# Side-chain swaps in a nanobody against a YCII-related domain-containing protein

The target, a YCII-related domain-containing protein from Pseudomonadota: MKRTFAALVERSSSWEPGKPPQEQSGFDQHAKYMGSLEAEGFIVFAGLMPKSGDVLFIFEAESENEIRQRLSQDPWQKDGHVRLVRVEEIAIRTAALQPTGPGAAPSSR

The starting nanobody, numbered sequentially rather than by an antibody scheme: QLQLVESGGGLVQAGGSMRLSCAASRNFGFAFMGWHRQAPGKQRELVAKILSRIIIYADSVKGRFTISRDNTKNTVYLQMNSLKVEDTAVYYCAAGYPESVQEYWGQGTQVTVSS

Folding the sequences together gives this model.
């Protein structure tokens, strides 16, 4: 039976300073892998902390060990662009979130 | 560098249907994607957004518009049914990555609904 976990992923030693995520080496492989996890329902929430660049994930998984094993296959985890710094099961008490994105007032280009 | 290209706009009679497509130049399997629109003299507004398993619609289009995504083609779609004159606008595709504050926008496609 799937359980809910919160996880924090931070930028790590191989992160290339001054480059946004999409310009980091290995981004296409990272995005493809994480997209496969999202497609199967493993990733159910991702929130960027813009100040640090950290990402808070909510996963639906059978165990914490499954999360560690699956994230270890992320090319960015393997090469040190990011690392999983915390994961633990979470009990959701309220949920009144709506997804937001950048560009509430986007410019025309 | 990410580029978004909208297609499928044009002229349609009220009550009709139209499907918009937005193709991305790179893999978007883990990105948010969505549609916004801007009517003449109005501010740009959200129409529909898809992020992970969550889909959000503007109240004005609920039940008439459907957003969907094909990750194998890096494409997001907006199916627009029961179109009204009030839906006339330039429709913009937008995308971003959860791990970045950077946002990307297409050049827009005109949708004109005639009475």
């Amino acid at each position: 039976m799937k359980r809910t976990f919160a996880a924090l992923v931070e930028r790590s030693s191989s992160w290339e300073p001054g480059k946004p995520p999409q310009e980091q080496s290995g981004f296409d492989q990272h995005a493809k892998y994480m997209g496969s996890l999202e497609a199967e329902g493993f990733i159910v929430f991702a929130g960027l902390m813009p100040k640090s660049g950290d990402v808070l994930f909510i996963f639906e998984a059978e165990s914490e060990n499954e999360i560690r094993q699956r994230l270890s296959q992320d090319p960015w985890q393997k090469d040190g662009h990011v690392r999983l710094v915390r994961v633990e099961e979470i009990a959701i008490r309220t949920a009144a979130l709506q997804p937001t994105g950048p560009g509430a007032a986007p410019s025309s280009r | 560098q990410l580029q978004l290209v909208e297609s499928g706009g044009g002229l349609v009679q009220a009550g009709g249907s139209m499907r918009l497509s937005c193709a991305a130049s790179r893999n978007f399997g883990f990105a948010f994607m969505g549609w916004h629109r801007q009517a003449p003299g109005k501010q740009r507004e959200l129409v529909a957004k898809i992020l992970s398993r969550i889909i959000i619609y503007a109240d004005s289009v609920k039940g008439r518009f459907t957003i969907s995504r094909d990750n194998t083609k890096n494409t997001v779609y907006l199916q627009m049914n029961s179109l009204k004159v009030e839906d006339t606008a330039v429709y913009y595709c937008a995308a971003g990555y959860p791990e970045s504050v950077q946002e990307y926008w297409g050049q827009g496609t005109q949708v004109t609904v005639s009475s």

All structures and binding outcomes here are computed predictions, not laboratory measurements.

## 1. Y97P

Binder Y97 lies in CDR3, and its contacts are unknown because the starting design cannot be placed reliably on the target. The binder is changed by Y97P, and what follows is weaker predicted binding.

This variant cannot be placed either, so contacts offer no explanation. Proline removes an aromatic ring and restricts the backbone, and either could matter. Y97 stays.

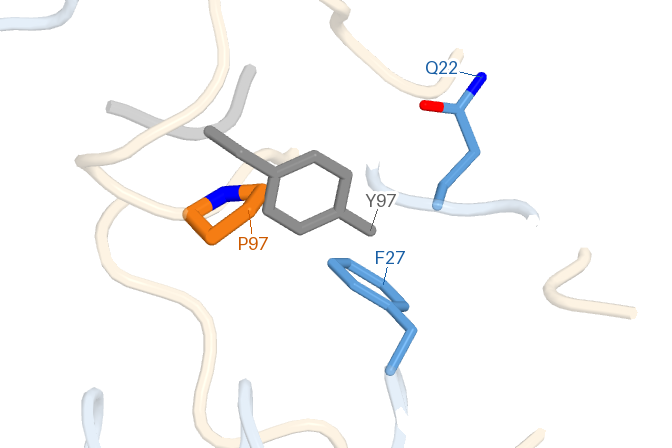
Y97P is shown with target Q22 and F27, with the old side chain in gray, the new one in orange and target residues in blue. The close-ups each come from a single predicted structure, whose polar contacts are dashed; the text follows the consensus of the predictions, so the two can differ.

## 2. P98V

The neighboring CDR3 residue, P98, likewise has no assignable contacts. What is modeled here is P98V, and it appears to enhance binding greatly.

The nanobody now settles into a defined pose, with V98 just grazing the target's strand residues A46 and L48. So light a contact suggests that the benefit comes from removing proline, which may free CDR3 to take a shape that fits. P98V is carried forward.

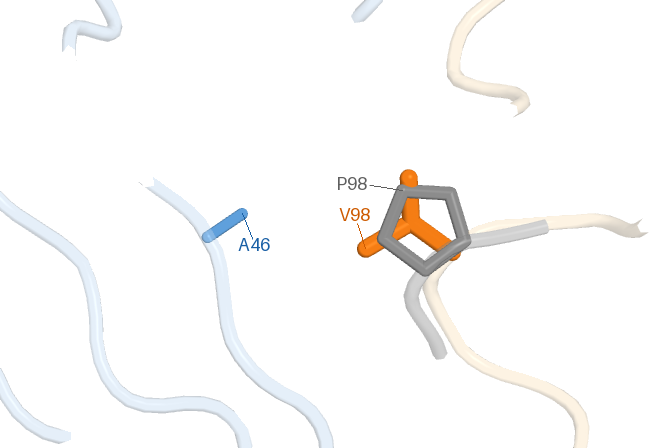
P98V is shown beside target A46.

## 3. F30M

In CDR1, F30 rests against a hydrophobic patch formed by target M34, I43, A46 and F57. The F30M variant is predicted to lose affinity relative to the best design so far.

Methionine keeps target M34 and F57 and reaches E38, but leaves I43 and A46. The pose shifts: binder F32 gains target P102, while binder S52 and R53 lose their links to target I43, G41 and E60. A flexible chain probably seats the binder less well than a flat ring. F30 stays.

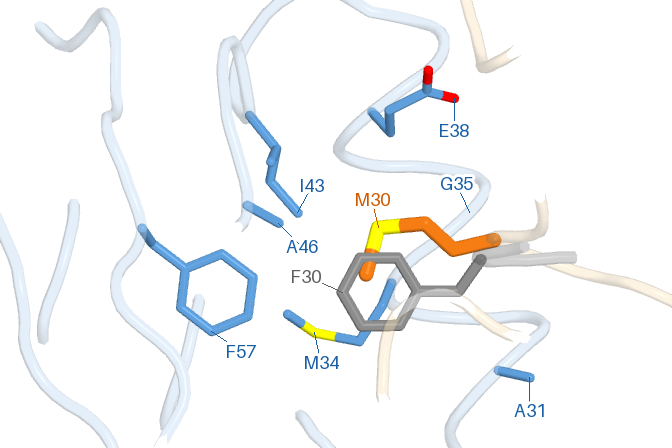
F30M is shown among target M34, E38, I43, A46 and F57.

## 4. S52G/R53D

In CDR2, S52 lies against target E38, hydrogen-bonds to it through the backbone, and also bonds to the backbone of target I43. Binder R53 touches target G41 and V44 and forms a salt bridge with E60. The predicted outcome of S52G/R53D for engagement of the target is a large loss.

No reliable pose remains. Aspartate could be repelled by the acidic target E60, and glycine gives up the serine hydroxyl, but this variant cannot separate those effects. The pair is dropped.

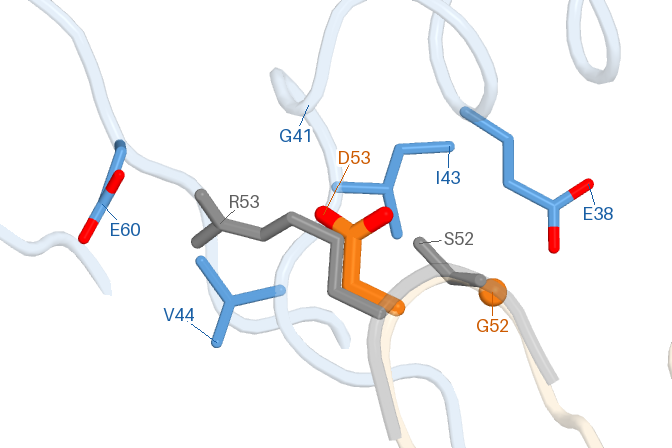
S52G/R53D is overlaid on the earlier design's pose, with target E38, G41, I43, V44 and E60.

## 5. A31R/S52R

Binder A31 in CDR1 brushes target E38, while binder S52 hydrogen-bonds with target E38 and I43. The binder is changed by A31R/S52R, and predicted binding is severely impaired.

The complex is no longer well defined. Arginines near a glutamate may look attractive, but there may be too little room for one or both of these long side chains. Neither swap is kept.

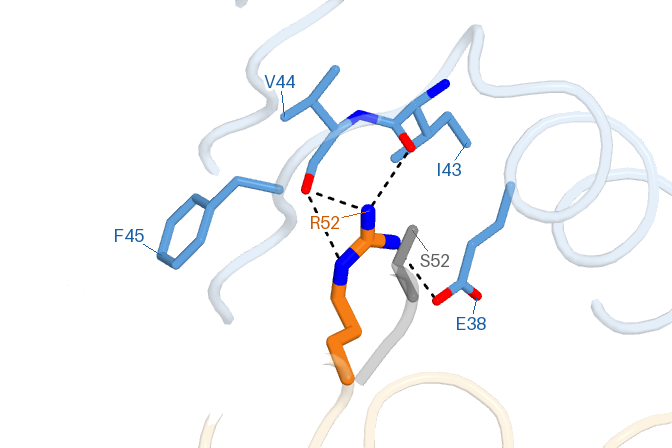
S52R is shown with target E38, I43, V44 and F45.

## 6. F30S/L51D

Binder F30 covers the hydrophobic patch, and L51 in CDR2 makes glancing contact with target E38 and A46. Modeled together, the swaps F30S/L51D appear to impair binding badly.

The nanobody has no dependable placement. Serine would leave the patch largely uncovered, and aspartate would bring a negative charge near target E38. Either could be responsible, and both are discarded.

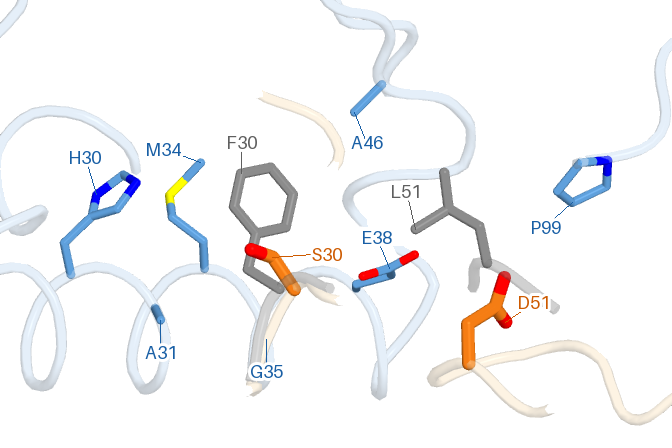
F30S/L51D is shown with target M34, E38, A46 and P99.

## 7. E99N/S100W

In CDR3, E99 and S100 both lean on target P21. E99 also touches and hydrogen-bonds to target H30, and S100 bonds to target Q22. The E99N/S100W variant loses a great deal of predicted affinity.

Its pose is uncertain. Asparagine may be too short to reach the histidine, while tryptophan puts bulk where a small hydroxyl made a bond. The best design so far still carries only P98V.

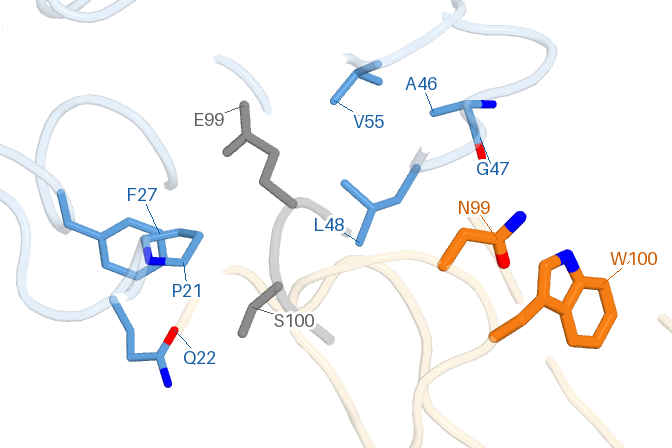
E99N/S100W is overlaid on the earlier design's pose, near target P21, Q22, F27, L48 and V55.

## 8. S52G/I55Y

Binder S52 bonds with target E38 and I43, and I55, further along CDR2, sits against target T100. The computed outcome of S52G/I55Y for engagement of the target is an improvement.

G52 only skims target E38, and Y55 has no lasting target contact. The pose shifts, however, so that binder F30 adds target G35 and E38 and binder F32 meets target G101, while the salt bridge from binder R53 to target E60 is lost. The gain may come from this reseating of CDR1, though neither swap can be credited alone. Since glycine is tolerated here, R53D becomes the likelier problem in variant 4. Both swaps join P98V.

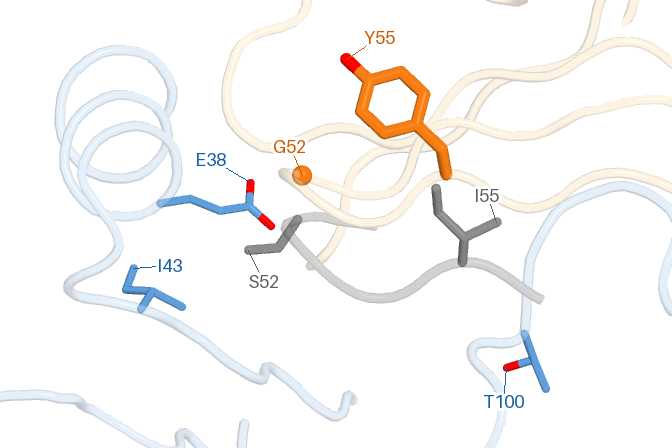
S52G/I55Y is shown with target E38, I43 and T100.

## 9. F30W/G96H

Binder F30 now contacts A31, M34, G35 and E38 on a target helix, along with target I43 and F57. G96 in CDR3 just reaches target P102. The binder is changed by F30W/G96H, and what follows is weaker predicted binding.

W30 keeps most of the patch, trading target E38 for A46, and H96 finds no consistent partner. Binder F32 and L51 lose their hold on the target loop at P99, G101 and P102. Added bulk at either position may push that loop away. The pair is set aside.

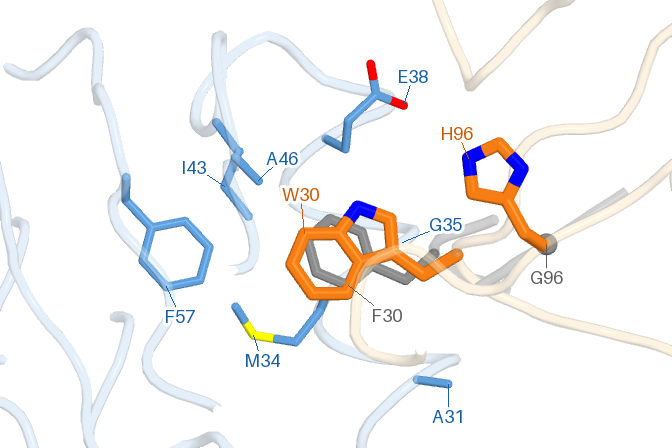
F30W/G96H is shown with target A31, M34, G35, I43, A46 and F57.

## 10. G52N/E99W

Binder G52 lightly touches target E38, and binder E99 hydrogen-bonds to target H30. What is modeled is G52N/E99W, and it appears to impair binding greatly.

Yet the new contacts are extensive. N52 hydrogen-bonds to target E38, and W99 nestles among target V9, R11, W15, P21, H30, V55, W76 and V82, bonding to R11 and H30. In the shifted pose, binder I54 gains target F45 and L97, and binder F30 gains target A46. However, the CDR1 contacts acquired in variant 8 disappear, which may be part of the cost. More contacts need not mean a better fit, and neither swap is kept.

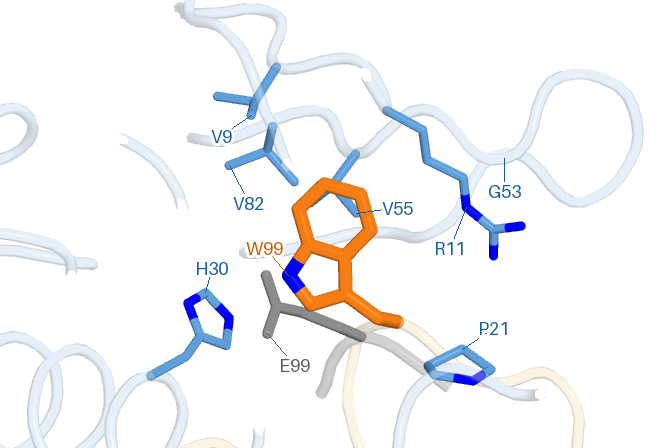
E99W is shown among target V9, R11, P21, H30, V55 and V82.

## 11. A95Y

Near the start of CDR3, A95 makes marginal contact with target P102. The A95Y variant roughly keeps its predicted affinity.

Tyrosine forms no persistent contact with the target, and binder I56 loses target P99. The ring seems to be accommodated without adding anything, so A95 stays.

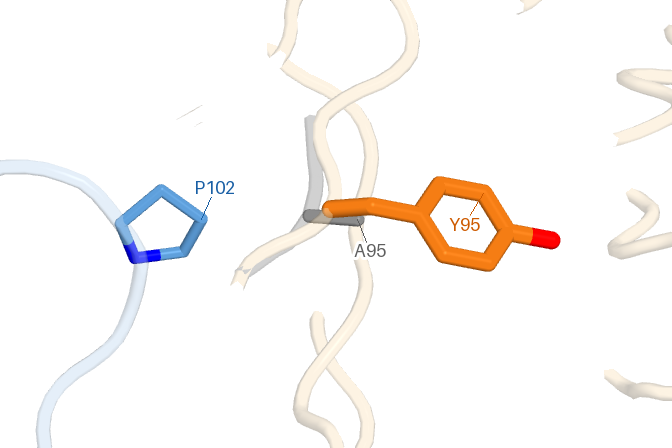
A95Y is shown beside target P102.

## 12. F30K

Binder F30 spans the target helix around M34 and the nearby I43 and F57. The predicted outcome of F30K for engagement of the target is a large loss.

The variant cannot be positioned with confidence. Lysine lacks the ring, and burying its charge on a mostly nonpolar surface is probably costly, even with target E38 close by. F30 is retained.

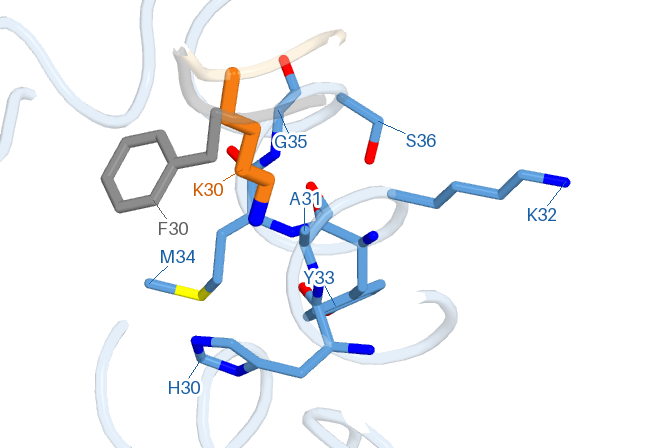
F30K is overlaid on the earlier design's pose, beside target residues H30 through S36.

## 13. S100R/V101N

In CDR3, S100 touches target P21 and hydrogen-bonds to Q22, while V101 rests on target P50. The binder is changed by S100R/V101N, and a steep fall in predicted binding follows.

No trustworthy pose emerges. Arginine may crowd the serine's site, as tryptophan may have in variant 7, and polar asparagine is probably a poorer partner than valine for a proline ring. Their shares of the loss are unknown, and both are dropped.

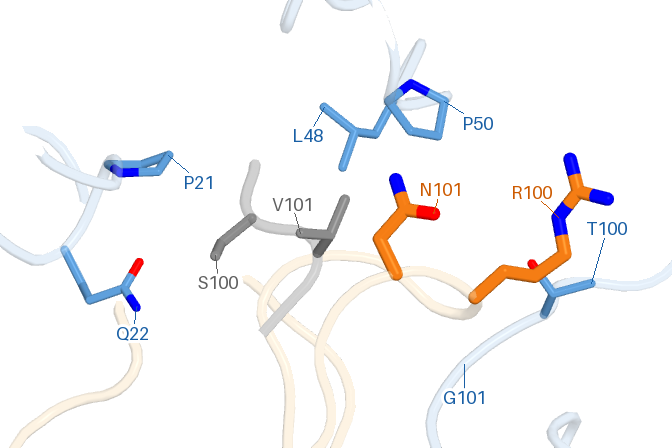
S100R/V101N is overlaid on the earlier design's pose, with target P21, Q22, L48 and P50.

## 14. E99L

Binder E99 lies against target H30 and hydrogen-bonds to it. The swap modeled here is E99L, and it appears to impair binding.

Leucine touches target V55 instead of H30. This single swap suggests that the polar link to histidine is worth more than a hydrophobic contact. The paired variants carrying N99 and W99 are also consistent with a preference for glutamate's reach and charge. E99 stays.

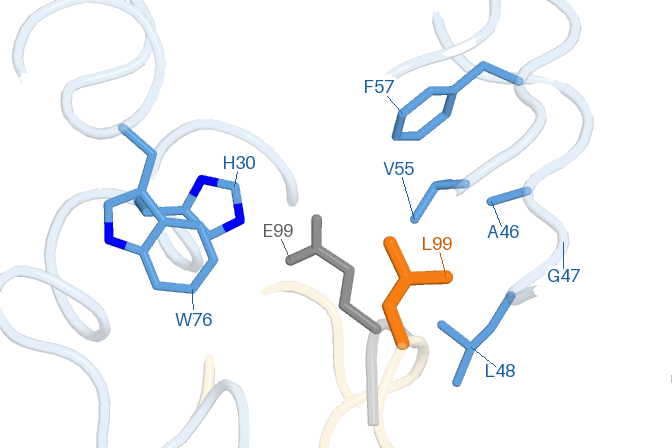
E99L is shown with target H30, L48, V55, F57 and W76.

## 15. N27W/R53Y

N27 in CDR1 has no regular partner on the target, and R53 in CDR2 lies against target A39 and G41. The N27W/R53Y variant is predicted to lose affinity.

W27 meets target A31 and K32. Y53 still touches target G41 and hydrogen-bonds to the backbone of target E38, A39 and G41. These contacts look favorable and do not explain the loss. The pair is not kept.

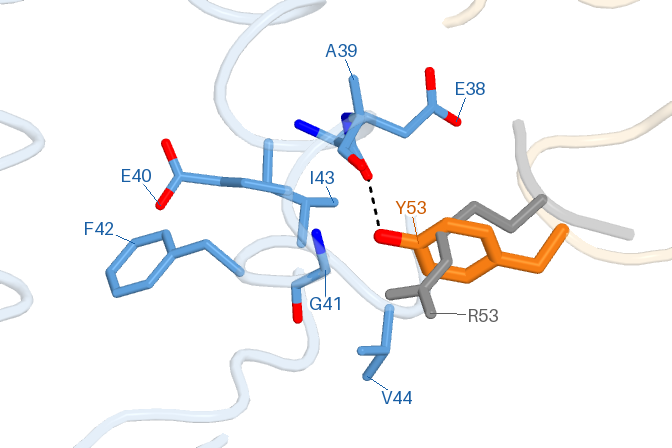
R53Y is shown beside target residues E38 through V44.

## 16. G29F

G29 in CDR1 has only a faint contact with target A31. The computed outcome of G29F for engagement of the target is essentially no change.

The new ring lies on target A31 and K32, but the pose shifts, and binder F32 and L51 part from target P99, G101 and P102. A gain on the helix plausibly cancels a loss on the loop. G29 stays.

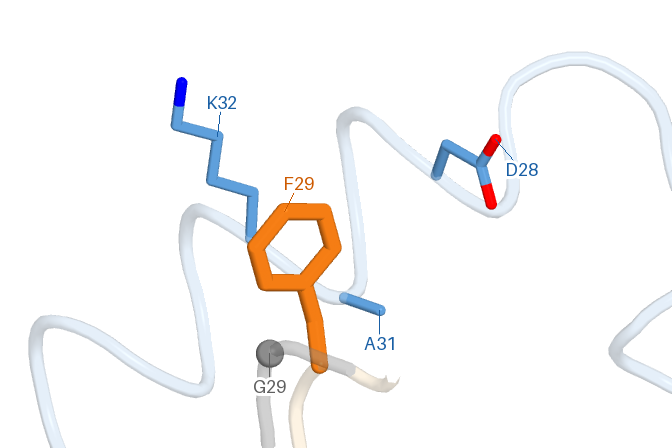
G29F is shown with target D28, A31 and K32.

## 17. L51A

In CDR2, L51 sits against target P99. The binder is changed by L51A, and what follows is stronger predicted binding.

Alanine keeps that contact, and binder K49 gains a hydrogen bond to the backbone of target T100. A smaller side chain that remains nonpolar may let the target loop settle closer. L51A becomes part of the best design so far.

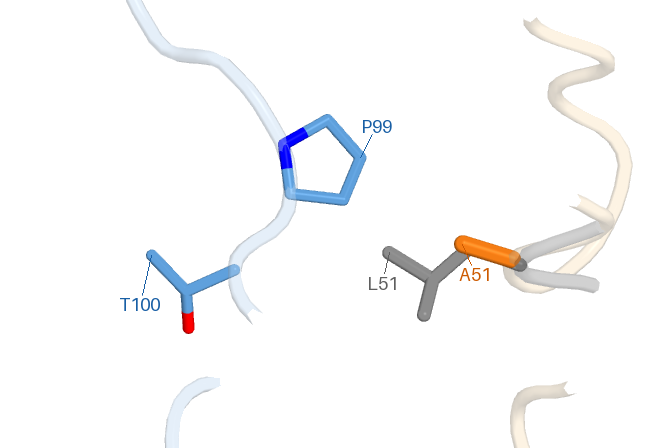
L51A is shown with target P99 and T100.

## 18. F30I

Binder F30 still contacts target A31, M34, G35, E38, I43 and F57. What is modeled in this case is F30I, and it appears to weaken binding sharply.

Isoleucine retains only target E38, and a new contact between binder V98 and target A46 does not compensate. Hydrophobicity alone seems insufficient, since a short, branched side chain probably cannot span the patch as the ring does. F30 stays.

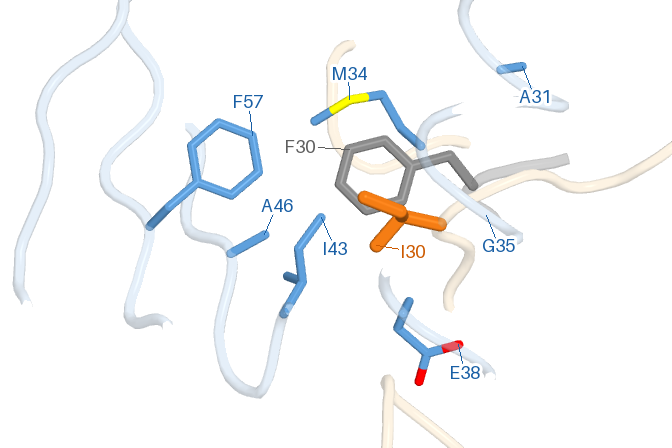
F30I is shown among target A31, M34, G35, E38, I43 and F57.

## The resulting design

The best design overall is variant 17, which carries L51A/S52G/I55Y/P98V. It is predicted to bind far better than the start, and its interface is modeled with moderate confidence.

Its sequence: QLQLVESGGGLVQAGGSMRLSCAASRNFGFAFMGWHRQAPGKQRELVAKIAGRIYIYADSVKGRFTISRDNTKNTVYLQMNSLKVEDTAVYYCAAGYVESVQEYWGQGTQVTVSS

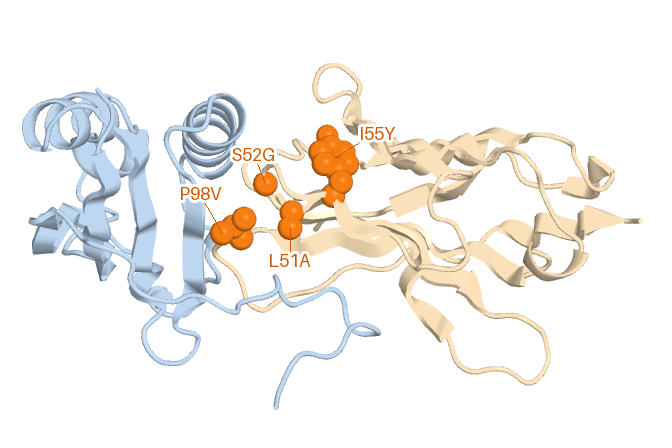
The whole final complex is shown with the target in pale blue, the binder in pale orange and the side chains that differ from the start as orange spheres.

## What this target wants from a binder

The predictions most clearly favor phenylalanine at binder position 30, against the target helix around M34 and the adjacent I43 and F57. Methionine is worse there, and isoleucine and lysine are far worse. Serine and tryptophan, seen only in paired swaps, also belong to weaker variants. Nearby, binder R26 forms a modeled salt bridge with target D28, though no swap tests its value.

In CDR3, the predictions favor valine over proline at 98, tyrosine over proline at 97, and glutamate at 99 to bond with target H30. Binder Y97 rests on target Q22 and F27. Paired swaps suggest, less firmly, keeping a small polar residue at 100 for target Q22 and a nonpolar one at 101 for target P50.

The target loop from P99 to G103 appears to want close, largely nonpolar company. Binder A51, I54 and I56 meet target P99, binder F32, H36, A94, E103 and W105 surround target P102, and binder K49 bonds to the loop's backbone. Alanine is favored over leucine at binder position 51, and G52 and Y55 are favored as a pair.

The predictions argue against proline at binder 97 or 98, against giving up the ring at 30 or the glutamate at 99, and probably against negative charge at 53. They also give no reward for bulky additions that win local contacts while loosening the hold on the target loop.